The target is a bacterial haloacid dehalogenase-like hydrolase.

Target sequence: MKNLYLFDICGTIYRSNTTFDFLEFYLKENKRFKLYRTIYKSFFWKIINRALRSWLHYDLTRTLALRFLKGTSYSELSKQAKLFTEVYLSQVRNIEIYNTIEHLISIDKSKVILVSATIDVVAEAVADSLHCEQYYSTALEYKDGVCTGKMVKDLLGNKCMFLNEQGILHQIKSFFTDDLTDTDVLEYSEIKNIVCYPKTQKRWIKLIAQKKWEVAMLEY

Starting nanobody, numbered sequentially along the chain: QVQLVESGGGVVQPGRSLRLSCAASGFDSSITYMGWYRQAPGKQRELVARINLLTGKINYADSVKGRFTISRDNSKNTMYLQMNSLKPEDTAVYYCAAWRAGGRGGDPDHWGQGTQVTVSS

Folding the sequences together gives this model.
Amino acid sequence: MKNLYLFDICGTIYRSNTTFDFLEFYLKENKRFKLYRTIYKSFFWKIINRALRSWLHYDLTRTLALRFLKGTSYSELSKQAKLFTEVYLSQVRNIEIYNTIEHLISIDKSKVILVSATIDVVAEAVADSLHCEQYYSTALEYKDGVCTGKMVKDLLGNKCMFLNEQGILHQIKSFFTDDLTDTDVLEYSEIKNIVCYPKTQKRWIKLIAQKKWEVAMLEY
Amino acid sequence: QVQLVESGGGVVQPGRSLRLSCAASGFDSSITYMGWYRQAPGKQRELVARINLLTGKINYADSVKGRFTISRDNSKNTMYLQMNSLKPEDTAVYYCAAWRAGGRGGDPDHWGQGTQVTVSS
Repeated sequence: MKNLYLFDICGTIYRSNTTFDFLEFYLKENKRFKLYRTIYKSFFWKIINRALRSWLHYDLTRTLALRFLKGTSYSELSKQAKLFTEVYLSQVRNIEIYNTIEHLISIDKSKVILVSATIDVVAEAVADSLHCEQYYSTALEYKDGVCTGKMVKDLLGNKCMFLNEQGILHQIKSFFTDDLTDTDVLEYSEIKNIVCYPKTQKRWIKLIAQKKWEVAMLEY
Repeated sequence: QVQLVESGGGVVQPGRSLRLSCAASGFDSSITYMGWYRQAPGKQRELVARINLLTGKINYADSVKGRFTISRDNSKNTMYLQMNSLKPEDTAVYYCAAWRAGGRGGDPDHWGQGTQVTVSS
């Protein structure tokens, strides 16, 4: 029975790459992170990282960026993620999608699930701000409550496999995403909701035609 | 490998107390929540209490607030459920449960085998 409503977070609920925007929010006074940010925005680094993502499903930029959280407690990260959600993300909502989530939760909150490659503390803060009880996200590693800078679970490029392991892949009534890497999850959704930005529009149109999908396109 | 073993169940009279224990082994740093579920005959499992292992924040079901207390002994990796003022409607199989980081809601990632609690005169 298809009765679940799934939502991506990054680019879907918010016009934000929430992992990197959180890192910039939290580490804004960190000189080493500022230097690293200059490096990963360079032309050559972007090419190398894009190749690693395409061929090895490995995001070097993201992996190294998360190591800047090493030594920070879960409590501090959770507090900062809550503040980030209240101060930064509140200003970049995709309001139609945000309102849809609130409406569905008011009807039956057990049917709404957030699924995102963003990190655990950000996903939790977003879920809390929406009164959404259920989410799945990338998980950081903690030892004695202190972040090691490593991931123990990474949903980037792995949402379909993870949702299948949770036994919910075949129950998806509606899925909202902006991310072309989520096409494998979209295959299982009865209603396909695509959050479309100008930079991805041509690729979405081509994909929809190839798949012969009927979709709801939300253009931004 | 994560293993959860419950103990302390039994038959008690209304108004009395029981203390359940959950011995945990094989935990890694990715386990961030533990809790107790219960399942009465013919009913669905319901969350009774949950604790965030990293922050210590506790959530209770409304039906048990003020009567049940969840606690843990970090040195022994043991979680407890102190059940006071027991009522016949508390009769159920009680399960220890654990969740990994990066998820909330839905079924726990790990379950114990369950321990029977029966409250009857």

Every structure and binding outcome described here comes from computational prediction, not measurement.

In the first variant, L54→F in CDR2 is predicted to render the binder far stickier toward the target. Leucine rests against target Y74 and Y142. Phenylalanine keeps Y74, trades Y142 for G145 and adds a backbone hydrogen bond to target S75. Elsewhere, binder T32, R50 and G106 gain contacts, while S29 and S30 lose packing. The aromatic ring probably fills this surface better, and the variant becomes the incumbent.

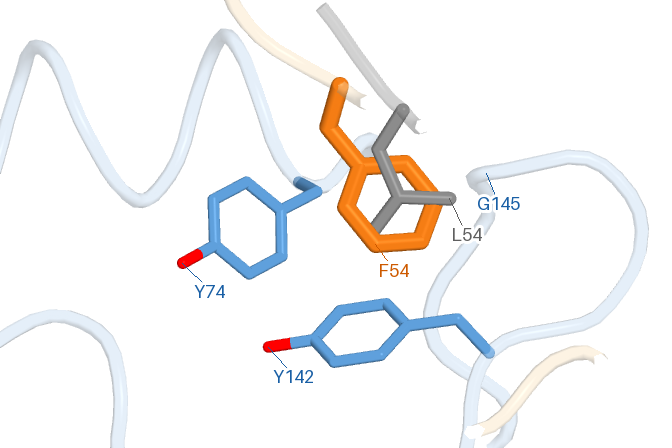
L54→F, with the old side chain in gray, the new one in orange, and target Y74, Y142 and G145 in blue. Each close-up shows one of several predicted models, with close polar atoms joined by dashes; only those that persist from model to model count as bonds in the text.

With F54→N, predicted affinity is sharply down. Asparagine still meets target Y74 but gives up G145 and the bond to S75, and binder T32, Y33 and G102 also lose contacts. Taken with the leucine result, this suggests that the position needs a large hydrophobic face. F54 stays.

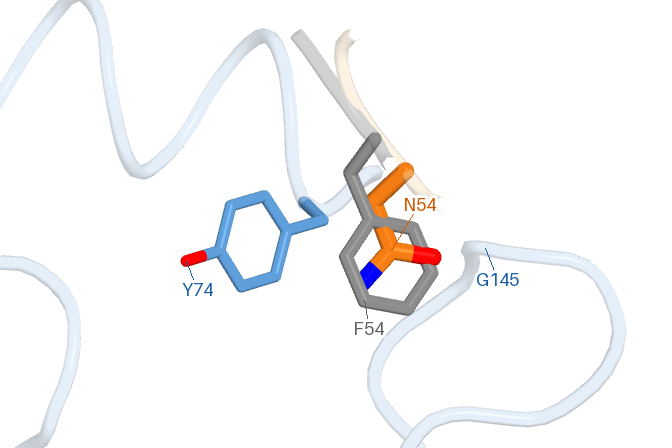
F54→N beside target Y74 and G145.

Introduced into the incumbent, Y33→H/G106→S gives a computed affinity that is badly compromised. In CDR1, histidine preserves the hydrogen bond to target E124, but not tyrosine's bonding and packing with target Y135. In CDR3, serine loses glycine's backbone bond to target Q134 and only grazes Y136. Losing the grip on Y135 is a plausible cause, although the two substitutions cannot be judged separately.

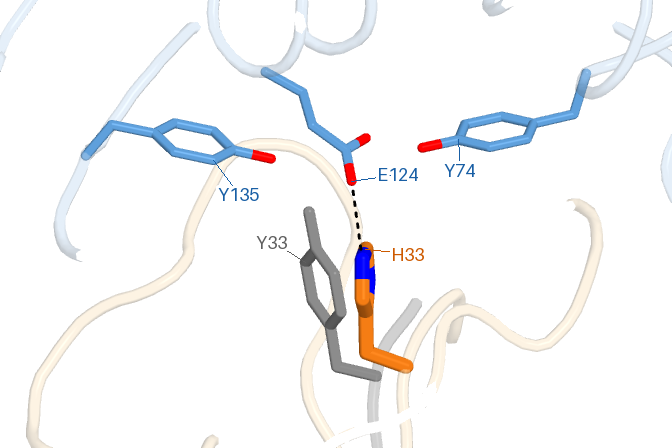
Y33→H among target Y74, E124 and Y135.

The expected effect of A101→F on affinity is strongly detrimental. This CDR3 alanine bonds through its backbone to target K153, whereas phenylalanine lies against target Y74 and Y142 and lacks that bond. The ring may pull the loop out of position, so new packing need not mean a better fit.

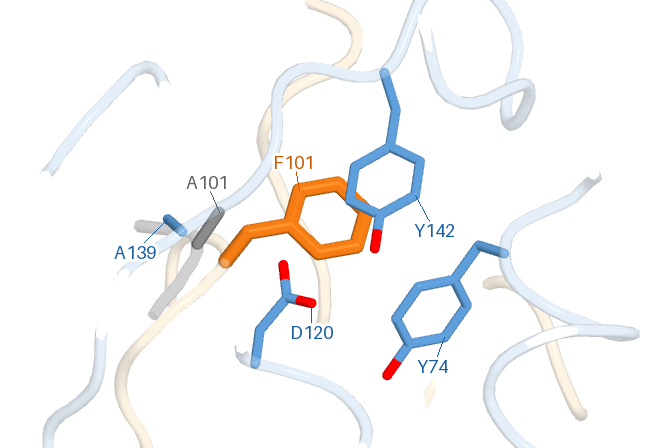
A101→F with target Y74, D120, A139 and Y142.

In the next variant, G103→N/G106→I leaves the binder about as sticky as the incumbent in the prediction. Asparagine settles against target Y136, which G103 only brushes. Isoleucine reaches the hydrophobic target residues L4 and I113, and its backbone bonds to Y136 instead of Q134. The added CDR3 contacts bring no clear gain, and the pair is not kept.

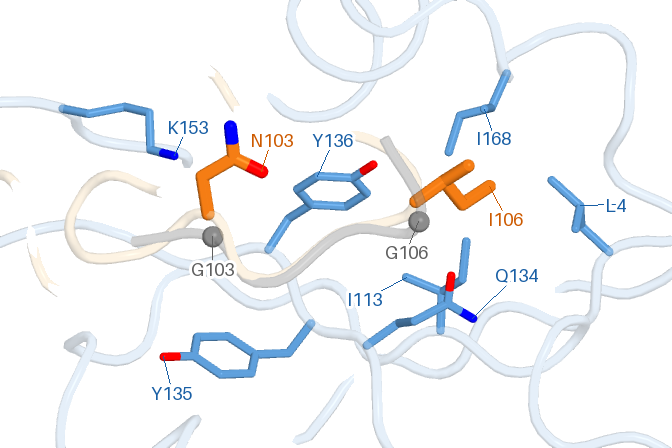
G103→N/G106→I near target L4, I113, Q134 and Y136.

For R104→L in CDR3, modelled affinity falls steeply. Arginine forms a salt bridge with target D128 and hydrogen bonds to the backbone of C132 and E133. Leucine can do neither, although it retains the packing and backbone pairing with target Y135. Binder Y33, R50 and N52 also lose polar contacts, while G105 gains some. Arginine's charged tip appears to matter, and it stays.

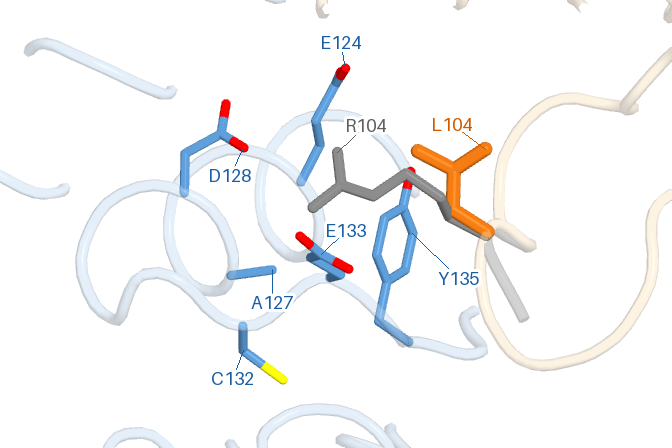
R104→L with target D128, C132, E133 and Y135.

Placed in the incumbent, S30→N/G106→P gives an improved predicted affinity. In CDR1, S30 has no stable partner, whereas asparagine reaches target V152. Proline exchanges glycine's backbone bond for packing against target I113, Q134 and Y136, and its ring may also stiffen CDR3. Either substitution could be responsible, and both pass into the new incumbent.

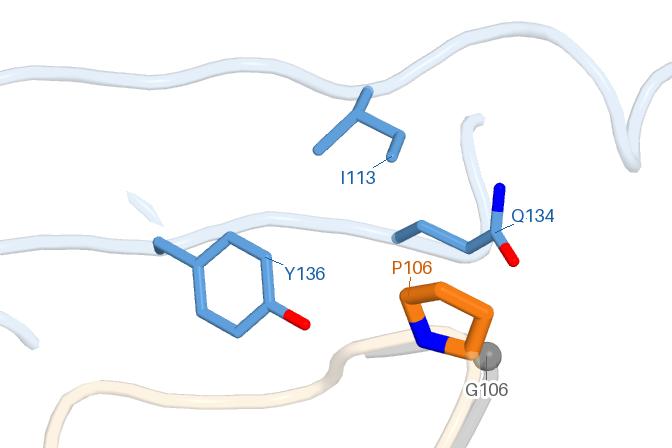
G106→P beside target I113, Q134 and Y136.

The computed effect of S29→R/G103→L on affinity is very unfavorable. In CDR1, arginine lies along target Y142 and K143 but forfeits serine's hydrogen bond to the Y142 backbone, which binder N30 takes up. Leucine contacts target Y136, K153 and F162, while neighboring binder G102 loses its bond to K153. Either position may be short of room for so much bulk, and the incumbent stands.

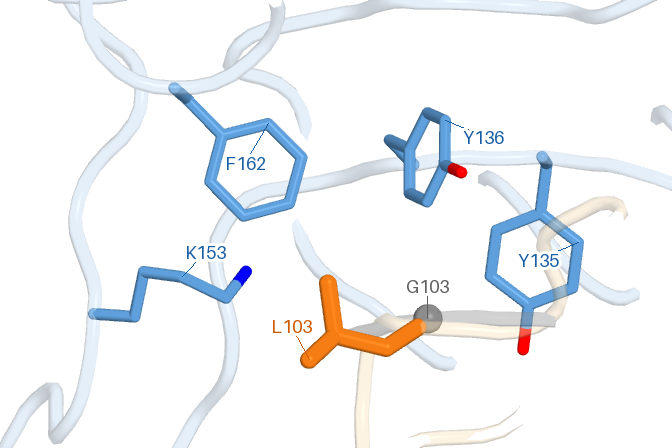
G103→L among target Y135, Y136, K153 and F162.

The CDR3 pair G103→N/D107→N is predicted to make the binder stickier. N103 again rests on target Y136, and N107 bonds to the backbone of target Q166, where aspartate has no lasting contact. Unlike a carboxylate, an amide can donate a hydrogen bond. Binder N30, R50 and N52 gain bonds too. The earlier neutral result with N103 points toward N107 as the cause, but the backgrounds differ, so this remains an inference. Both join the incumbent.

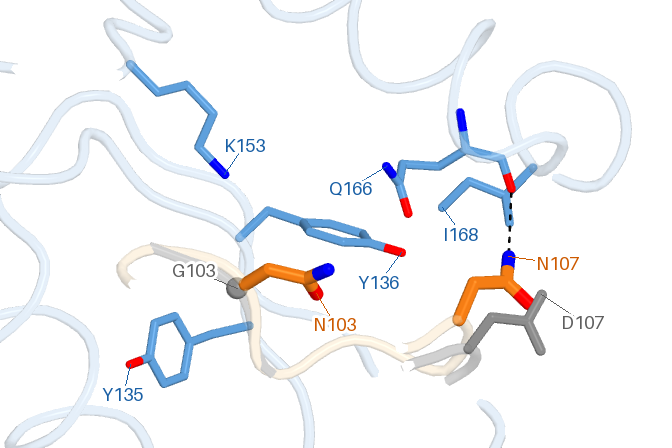
G103→N/D107→N with target Y135, Y136, K153, Q166 and I168.

With N30→S/G105→S, expected affinity is down. Serine at 30 loses asparagine's packing on target V152 and its bond to the Y142 backbone. Serine at 105 bonds to and presses against target Y136, which glycine only skims, but binder P106 comes away from target I113 and Y136. The cost could arise in either loop, and neither substitution is retained.

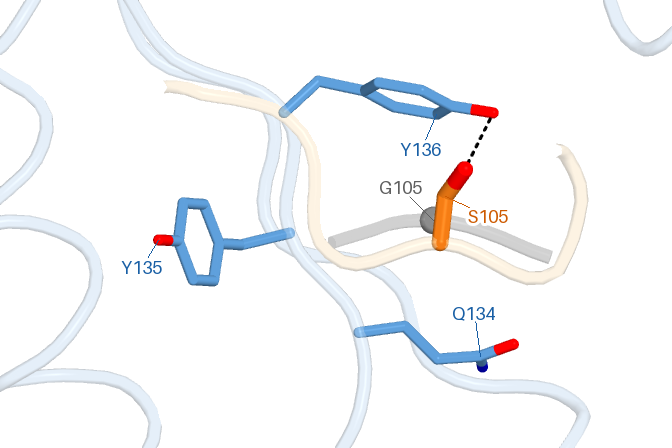
G105→S alongside target Q134, Y135 and Y136.

Introduced together, S29→Y/N52→P give a modelled affinity that is severely reduced. Tyrosine spreads over target Y142, K143 and D144 without serine's hydrogen bonds to that loop's backbone. In CDR2, proline removes asparagine's bonds to target Y74 and E124, and nearby binder F54 and T55 lose contacts as well. Lost hydrogen bonding at either site, or a distorted CDR2, could explain the drop.

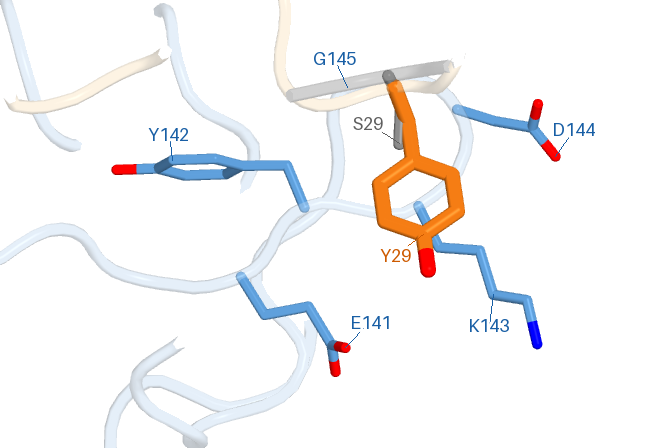
S29→Y beside the target segment from E141 to G145.

From K57→R in CDR2, little or no effect on affinity is expected. Both side chains form a salt bridge with target D128, though arginine also brings its positive charge close to that of target K82. Either base seems able to serve, and the incumbent keeps lysine.

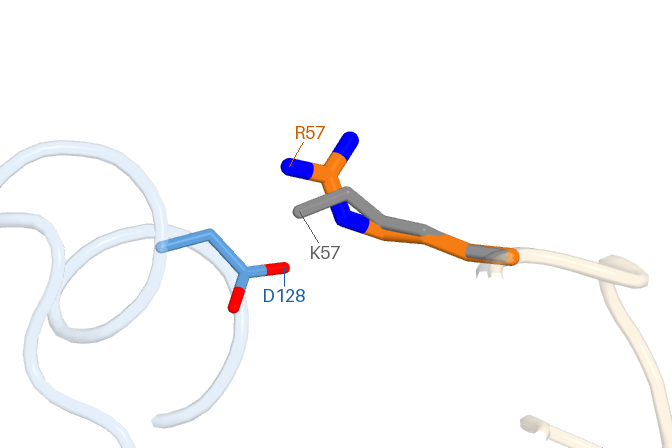
K57→R with target D128.

In another variant, R104→Y renders the binder far less sticky in the prediction. Like leucine, tyrosine preserves the packing and backbone pairing with target Y135 but loses the links to D128, C132 and E133. Binder T32, Y33 and N52 also shed contacts. Since aliphatic and aromatic replacements both fall short, the likely requirement is arginine's charge and its hydrogen bond donors.

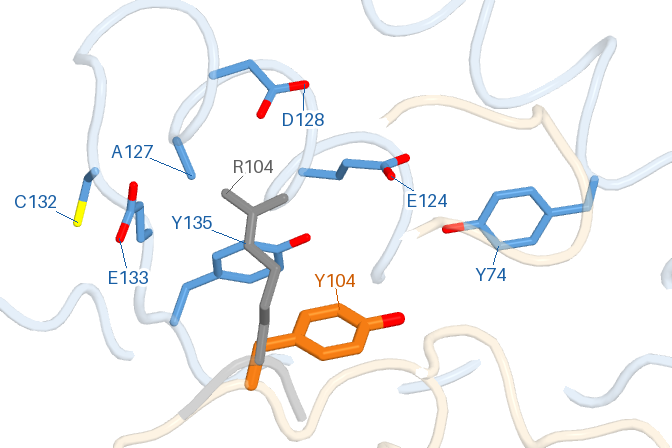
R104→Y among target D128, C132, E133 and Y135.

For T32→V/P106→I, predicted affinity is essentially flat. In CDR1, valine sits against target Y74 as the similarly shaped threonine does. Isoleucine keeps proline's contact with target I113, exchanging the rest for packing on target L4 and a backbone bond to Y136. Binder N52 loses its bond to Y74. The changes appear to balance, and the incumbent remains.

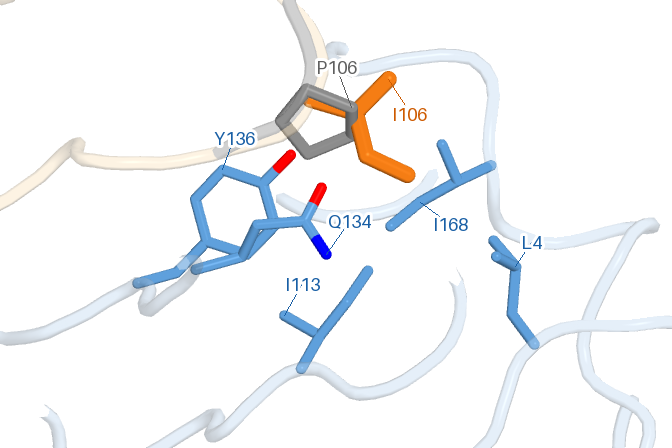
P106→I near target L4, I113, Q134, Y136 and I168.

The best design overall carries S30→N/L54→F/G103→N/G106→P/D107→N and is predicted to bind far better than the start.

Its sequence: QVQLVESGGGVVQPGRSLRLSCAASGFDSNITYMGWYRQAPGKQRELVARINLFTGKINYADSVKGRFTISRDNSKNTMYLQMNSLKPEDTAVYYCAAWRAGNRGPNPDHWGQGTQVTVSS

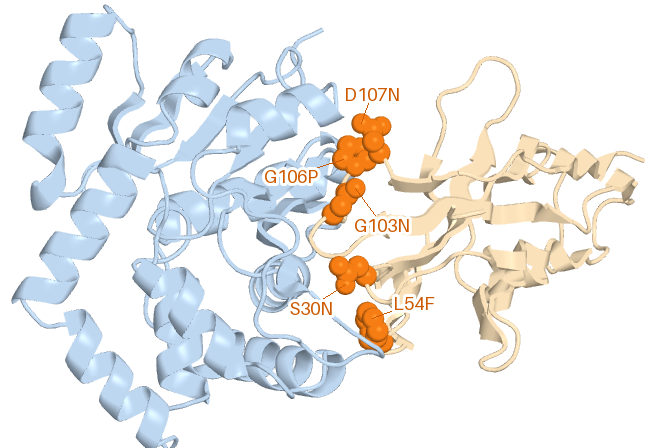
The whole final complex, with the target in pale blue, the binder in pale orange and the side chains that differ from the start as orange spheres.

Against this target, the predictions favor an aromatic side chain at binder position 54, facing target Y74 and G145, and arginine at 104, engaging target D128 and the backbone of C132 and E133. Single substitutions support both preferences. Around them, binder G102 and R104 pair backbone to backbone with the target strand at S137 and Y135, while either lysine or arginine at 57 supplies another positive charge for D128.

Paired substitutions give less certain guidance. They favor tyrosine at binder position 33 against target E124 and Y135, and compact hydrogen-bonding side chains elsewhere: serine at 29 and asparagine at 30, 52 and 107. Asparagine fits at 103, proline or isoleucine at 106 can cover target I113, and threonine or valine at 32 can meet target Y74.

The predictions argue against a small polar residue at 54, an uncharged one at 104 and a bulky ring at 101. More tentatively, they disfavor large side chains at 29, leucine at 103, proline at 52 and serine at 105. On this surface, extra bulk is often a poor trade when it displaces existing hydrogen bonds.